The target is holo-[acyl-carrier-protein] synthase from Alphaproteobacteria, the enzyme that attaches a phosphopantetheine arm to acyl carrier protein.

Target sequence: MVERETMIFGIGSDLFDIRRMSRILDLYGNKFTQRVFTQDEQLRSERRNNKAASYAKRFSAKEACAKALGTGFSHGITWRDFEVVSLPIGKPLMKVKGKALRLLKRLVPRKYETVVHLSMTDDYPWVQAFVIIEALSVDSS

The starting design, a 69-residue minibinder: MFKSLEDFMEYAANYLYEKGKAKNPKKTYEEYLEEVKAKRGFYKELFELDDDGELEKNLAIILGAEYEQ

A model of the two together, with the target as the first chain:
């Protein structure tokens, strides 16, 4: 019998061309991937048959999340403040960390916790990501 | 070479406008610029990665990928 009020704090989407990521990886390699992706994201993407698609999906997810937050990558918020992880069943999850998390907590009332919903898909040459940031009232914990 | 990220983004928008004329003859420069602005983070990273003066060439390689078969 848990009643939780909910509201949509923000929504963001992004569409990205995998071929652009392929060229970026060819031109810059680690110089790009180390700036944008966490170590775990790099390890996961480097093990995929299509590395560019894996990186492109994660890149697009971070763009979508920054749009949902409302700031983009400004005010000290960086790509590494966002991390795409996979649950054991394979479902992607967006972790918000660092300055992005601190800002989100400032913008959402203390009575609420946030849940970041992420969906990613690809259909060559495109990847698409959707992010919804939902605020849920905290229970009496 | 570019004085600011905004100058680079305008350059990128013009590049896409010129390359896209055959396929999208009615799409305006302003429409391309809005799409570039929606991807400011992407262009910011390319702008900041440039340490060898090859940004125009590298941008053409990256953005030109969709026009190659």
């Amino acid at each position: 019998m848990v009643e939780r009020e909910t509201m949509i704090f923000g929504i963001g989407s992004d569409l990205f061309d995998i071929r652009r990521m392929s060229r970026i990886l060819d031109l810059y390699g680690n110089k790009f991937t180390q700036r944008v992706f966490t170590q775990d994201e790099q390890l996961r993407s480097e093990r995929r048959n299509n590395k560019a698609a894996s990186y492109a999906k994660r890149f697009s997810a971070k763009e979508a999340c920054a749009k949902a937050l409302g700031t983009g990558f400004s005010h000290g918020i960086t790509w590494r403040d966002f991390e795409v992880v996979s649950l054991p069943i394979g479902k992607p999850l967006m972790k918000v960390k660092g300055k992005a998390l601190r800002l989100l907590k400032r913008l959402v009332p203390r009575k609420y916790e946030t849940v970041v919903h992420l969906s990613m898909t690809d259909d060559y040459p495109w990847v698409q990501a959707f992010v919804i940031i939902e605020a849920l009232s905290v229970d009496s914990s | 070479m570019f004085k600011s990220l905004e100058d680079f983004m305008e350059y990128a928008a013009n590049y896409l406008y010129e390359k896209g004329k055959a396929k999208n003859p009615k799409k305006t420069y302003e429409e391309y610029l809005e799409e570039v602005k929606a991807k400011r983070g992407f262009y910011k990273e390319l702008f900041e990665l440039d340490d060898d003066g090859e940004l125009e060439k590298n941008l053409a390689i990256i953005l030109g990928a969709e026009y190659e078969q």

The target's site has a hydrophobic middle, including F16, I24, L27, F32, F59 and W79, bordered by basic R19, R20, R23, K31 and R35 and acidic D14, D17 and E63. The binder covers it with its second and third helices and adjoining loops.

Every structure and outcome here comes from prediction, and none from experiment. Each variant is compared with the baseline, the best design so far, and mutations always refer to the binder.

What happens if we combine K39N, N58E, I61K and A65I? The calculation strongly disfavors the variant and finds no reliable pose. In the baseline, K39 pairs with target D14, while N58, I61 and A65 lie against the target helix running from R19 to Y28. Lysine at 61 might be repelled by target R23, but no mutation is isolated.

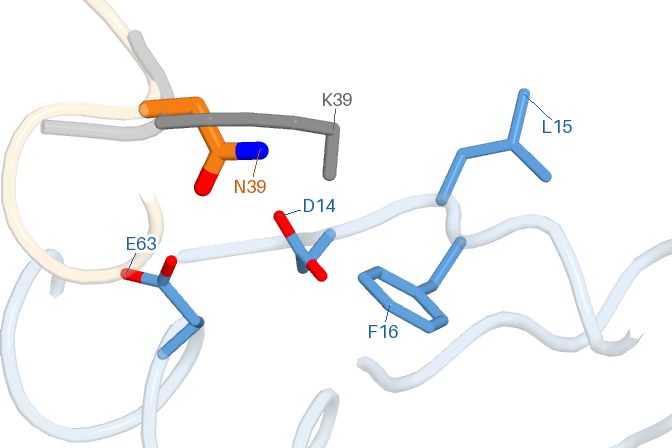
K39N near target D14, L15, F16 and E63, overlaid on the baseline pose, with the old side chain gray, the new orange and target residues blue. Only one of the repeated predictions is pictured each time, with dashes for its possible hydrogen bonds; the text counts only contacts that most of the models share.

How does I62Y fare alone? It is predicted to destabilize the complex severely, leaving the binder's placement uncertain. In the third helix, I62 nestles among target R20, R23, I24 and L27. That space probably suits isoleucine's compact, branched shape better than a long aromatic side chain.

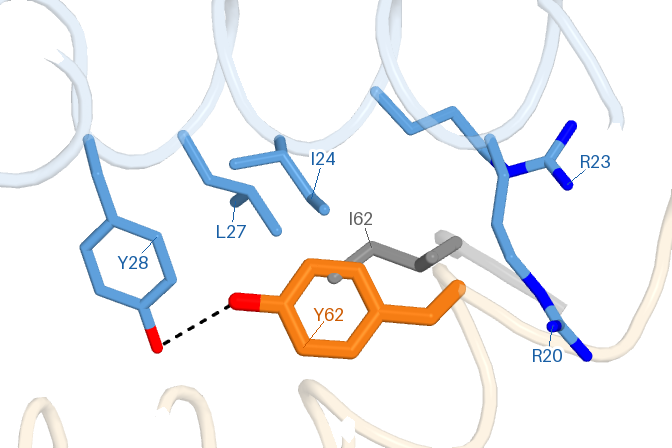
I62Y beside target R20, R23, I24, L27 and Y28.

And E45Y, in the second helix? The modelled interface deteriorates sharply. Glutamate forms a salt bridge with target R35 and a hydrogen bond to W79. Tyrosine gives these up, although it packs against both residues, along with F32 and V36. The ring may be too bulky to repay that loss.

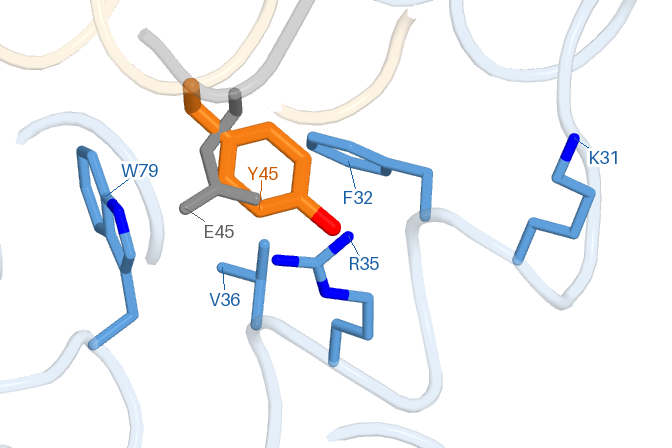
E45Y beside target F32, R35, V36 and W79.

What does K39R do? It outperforms in silico and becomes the baseline. Lysine pairs with target D14 and hydrogen-bonds to the L15 backbone. Arginine keeps those interactions, adds a salt bridge to E63 and rests against F16. Its broad guanidinium group plausibly spans the acidic patch better, outweighing contacts lost by binder A38 and L46.

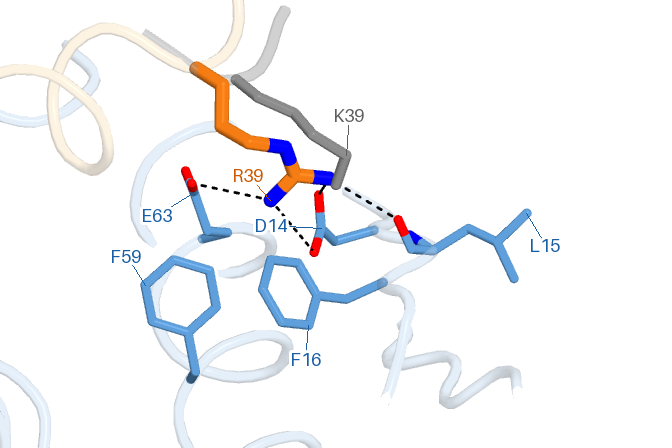
K39R beside target D14, L15, F16 and E63.

Suppose we now make F42Y, E45D, L49Y and L55I? This variant underperforms badly in silico, with no dependable pose. Binder F42 normally sits against target F16, I24 and F59, and L49 against Y28, K31, F32 and R35. Tyrosines could crowd these spots or bury hydroxyls, though the shortened acid at 45 may also contribute.

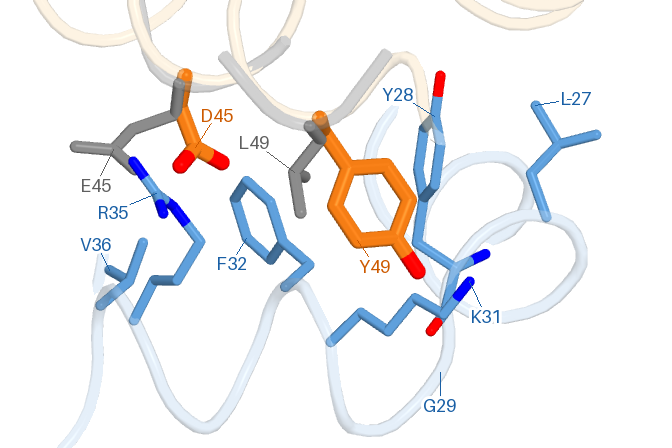
L49Y and E45D near target Y28, K31, F32 and R35, overlaid on the baseline pose.

What about R39N by itself? It is disfavored by the calculation. Short, neutral asparagine only grazes target D14, L15 and E63, so arginine's salt bridges and backbone hydrogen bond disappear. The position appears to need reach and positive charge.

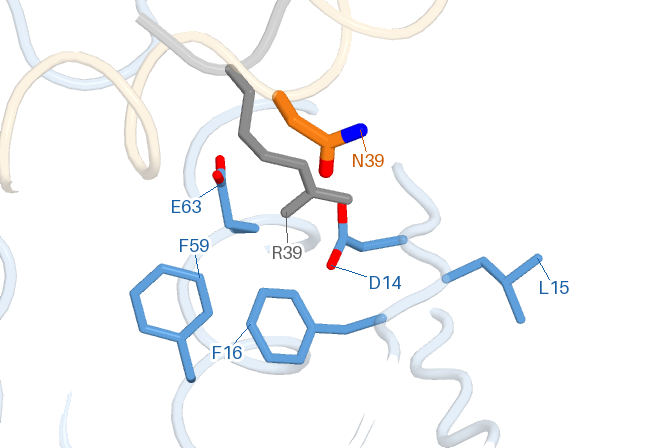
R39N beside target D14, L15, F16 and E63.

How is D51Y received, in the loop between the binding helices? The modelled interface deteriorates drastically, and no clear pose emerges. Aspartate forms a salt bridge with target K31, which tyrosine cannot do. It may also help shape the loop, so the contact alone need not explain the result.

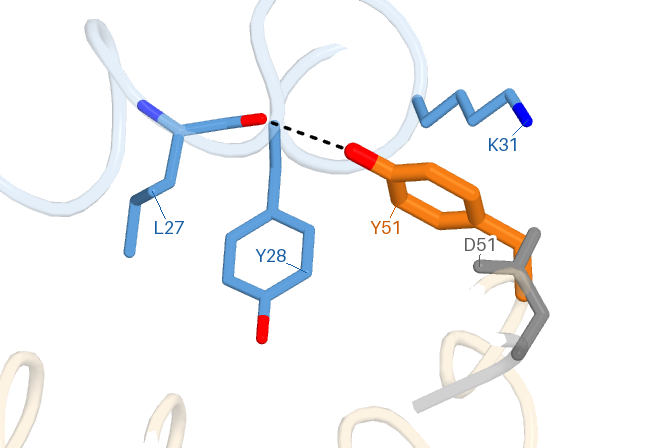
D51Y beside target L27, Y28 and K31.

What follows from A38Q, G41M, E45L and L55K together? They are predicted to stabilize the complex, and all are carried forward. Where glycine hardly reaches target W79, M41 packs against it and F73. L45 trades glutamate's polar bonds for packing with target F32, R35 and W79. Neither Q38 nor K55 makes a steady contact.

Elsewhere, binder F42 gains target F32, D50 replaces N58 as the hydrogen-bond partner of target Y28, and binder D51 loses its salt bridge. Better hydrophobic coverage is a plausible cause, but the credit belongs to the group.

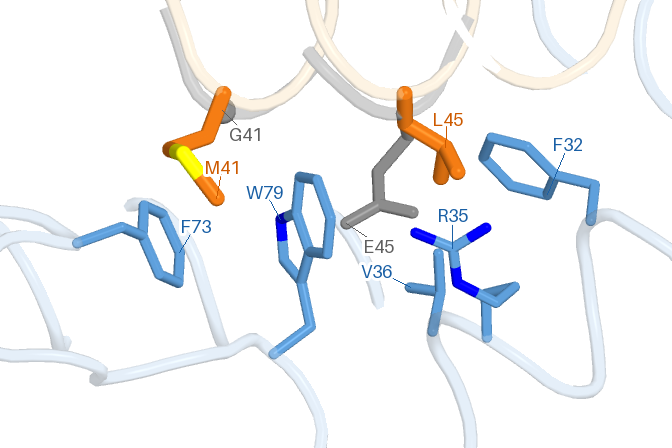
E45L and G41M beside target F32, R35, F73 and W79.

Where do L49D, D50N, I62R and L63V lead? The calculation heavily disfavors them and cannot place the binder with confidence. Charges replace the hydrophobic side chains of L49, against target Y28, K31 and F32, and I62, against R20, I24, L27 and Y28. Burying them could be costly, though the other mutations may share the blame.

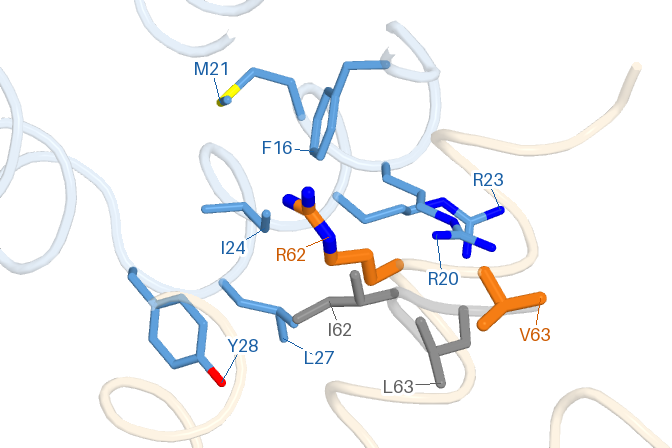
I62R and L63V near target R20, R23, I24 and L27, overlaid on the baseline pose.

How about M41Y, F42M, L45D and A65Q? The variant underperforms in silico. Y41 adds a hydrogen bond to the target's F73 backbone, and D45 restores polar bonds to R35 and W79. But M42 loses target I24 and F32, D45 also loses F32, and Q65 gives up packing against R19 and R23. The polar gains apparently do not cover the lost packing.

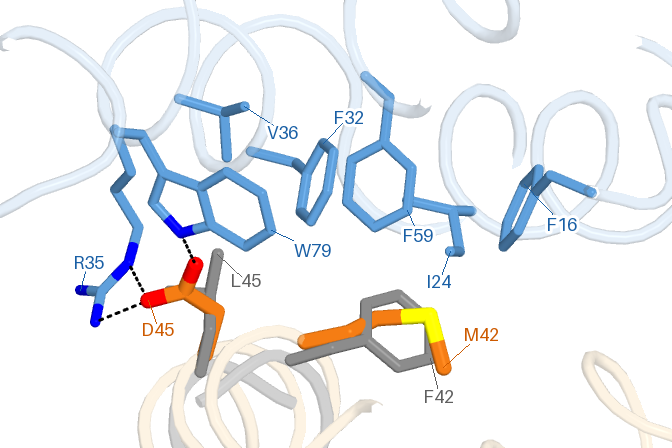
F42M and L45D beside target F16, I24, F32, R35, F59 and W79.

What do you expect from F42Y, I62A, L63P and E68N? A large destabilization of the complex is predicted, with no trustworthy pose. Alanine removes most of the side chain that meets target I24 and L27, proline may disrupt the third helix, and tyrosine brings a hydroxyl toward target F16 and F59. Their effects cannot be separated.

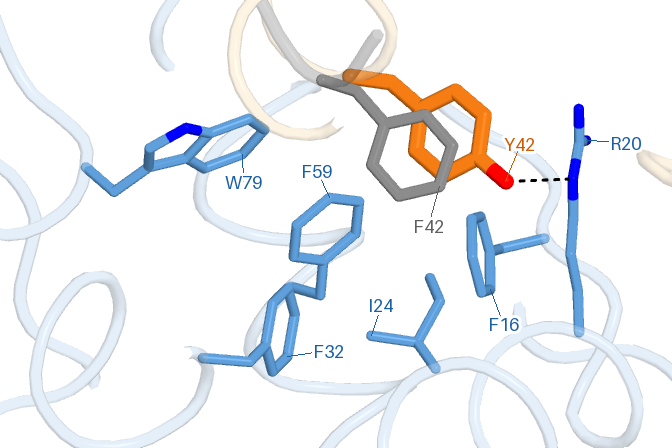
F42Y beside target F16, I24, F32 and F59.

And from R39D, M41L, L49I and E68M? The modelled interface deteriorates. L41 and I49 keep their predecessors' packing partners, and position 68 stays peripheral. D39, however, puts negative charge beside target D14 and E63, where arginine made salt bridges. Repulsion is the likeliest explanation, consistent with R39N.

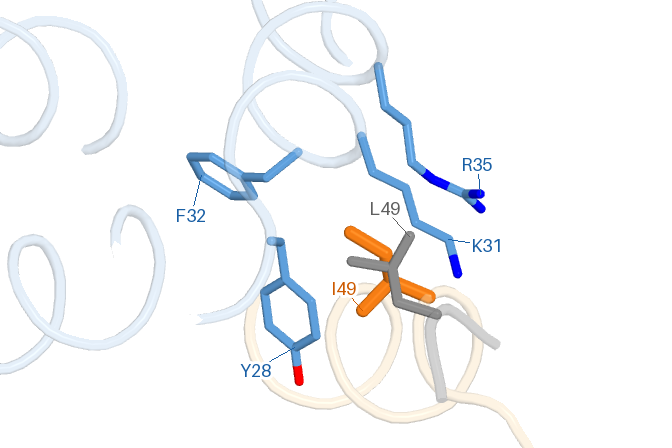
L49I beside target Y28, K31, F32 and R35.

What difference does L49V make? It is predicted to destabilize the complex. Leucine touches target Y28, K31 and F32, whereas valine retains only Y28. Binder L45 and L46 pick up contacts, but M41, F42 and I62 shed some, suggesting that the shorter side chain changes how the helices sit.

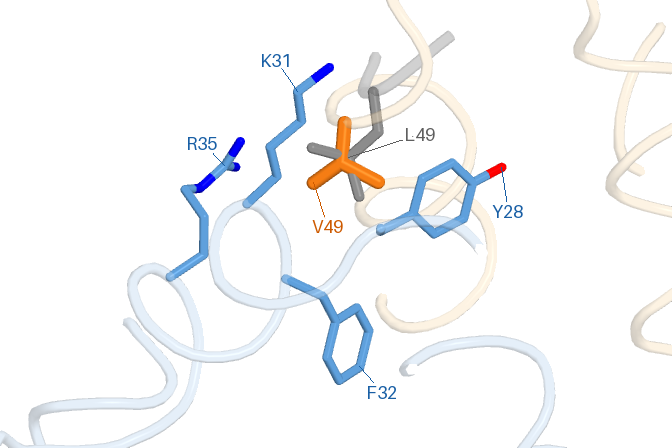
L49V beside target Y28, K31, F32 and R35.

How do Y43W, I62L, A65L and E68R perform? They underperform by a wide margin in silico. L62 keeps target R20 and I24 and gains a backbone hydrogen bond to R23, but loses L27 and Y28. L65 loses alanine's packing against R19 and R23, while W43 and R68 find no lasting partner. The third helix seems less well seated.

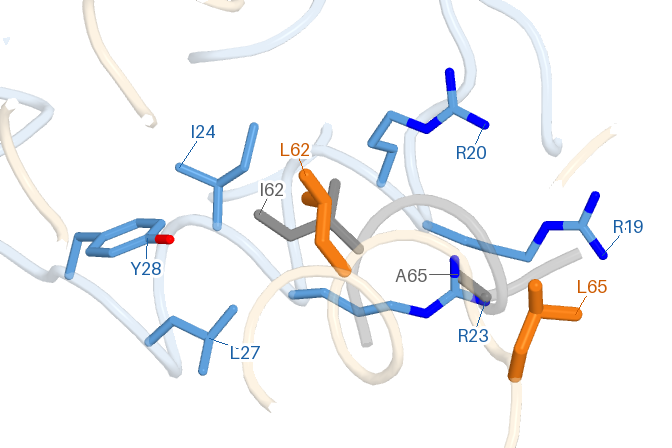
I62L and A65L beside target R19, R20, R23, I24, L27 and Y28.

What if the only mutation is F42V? The calculation disfavors it. Phenylalanine spans target F16, I24, F32 and F59, while valine reaches just F59 and, newly, W79. Binder R39 also loses its salt bridge to target E63. Valine is probably too small to fill this hydrophobic center.

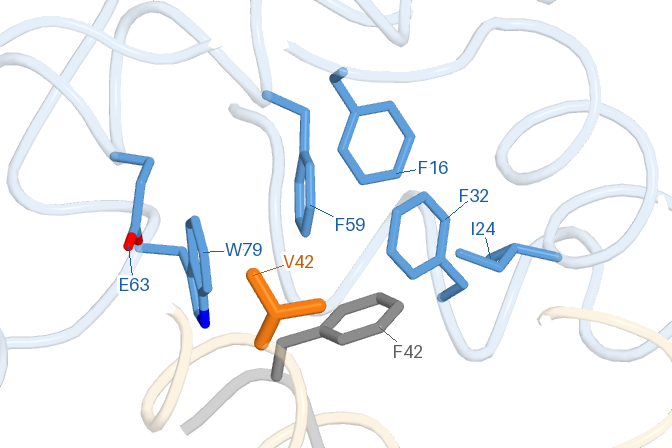
F42V beside target F16, I24, F32, F59 and W79.

What comes of R39G, M41L, F42M and A65Y? The modelled interface deteriorates here too. Glycine abandons the salt bridges to target D14 and E63, L41 shifts from W79 toward E63, M42 loses F32, and Y65 has no steady partner. New contacts from binder Q38 and K44 apparently fail to compensate.

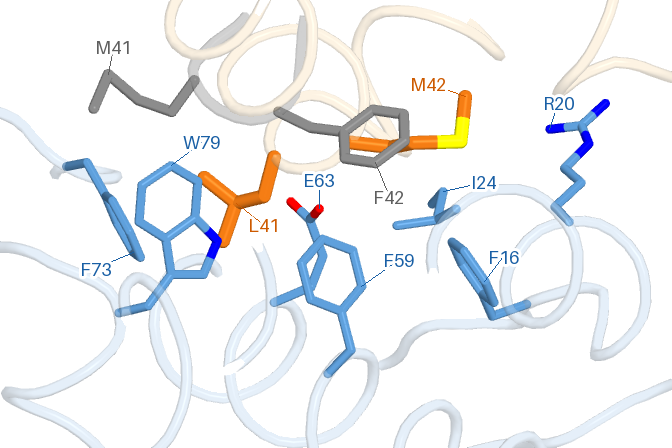
F42M and M41L beside target F16, I24, F59, E63, F73 and W79.

And with L45F, I62L, L63I and E66A? The variant is strongly disfavored by the calculation, and its pose is unresolved. Removing binder E66 should relieve repulsion from target D17. But a ring now replaces L45 beside target F32, R35 and W79, and the residues against R20 change shape. Poor fit is plausible, although no single cause is established.

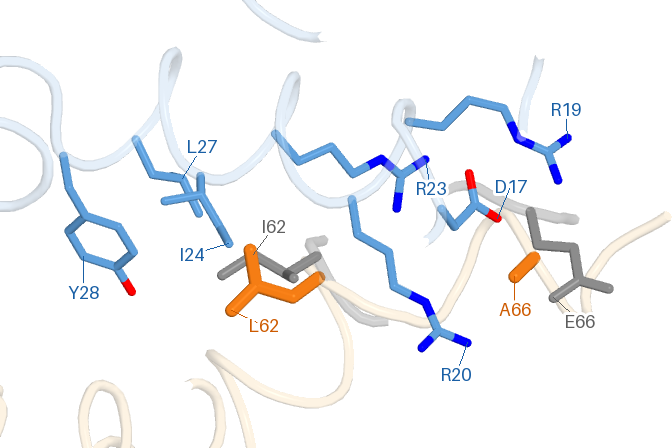
I62L and E66A beside target D17, R20, R23, I24 and L27.

The best design overall therefore carries A38Q, K39R, G41M, E45L and L55K. It far outperforms the start in silico, and its interface is predicted with confidence.

Its sequence: MFKSLEDFMEYAANYLYEKGKAKNPKKTYEEYLEEVKQRRMFYKLLFELDDDGEKEKNLAIILGAEYEQ

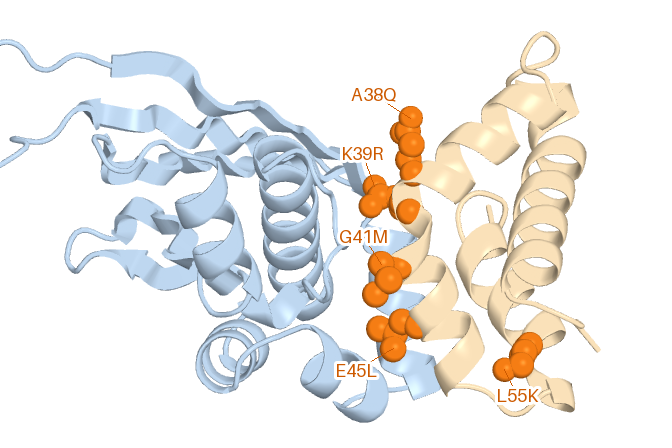
The final complex, with the target pale blue, the binder pale orange and side chains that differ from the start as orange spheres.

So what does this target want from a binder? The predictions favor a long, positive side chain at 39, with arginine bridging target D14 and E63. They favor phenylalanine at 42 against target F16, I24, F32 and F59, leucine at 49 against Y28, K31 and F32, and isoleucine at 62 against R20, I24, L27 and Y28. Single mutations support each choice.

Methionine at 41 and leucine at 45, covering target F73 and W79, are favored as part of a group. Around the edge, the model pairs binder E48 with target R35 and D50 with Y28, while I61, L63 and a small A65 lie along the target's arginine-rich helix.

The predictions argue against short or acidic residues at 39, shrinking 42 or 49 to valine, and tyrosine at 45, 51 or 62. Every variant that replaces I62 fares much worse, so that residue is best left alone.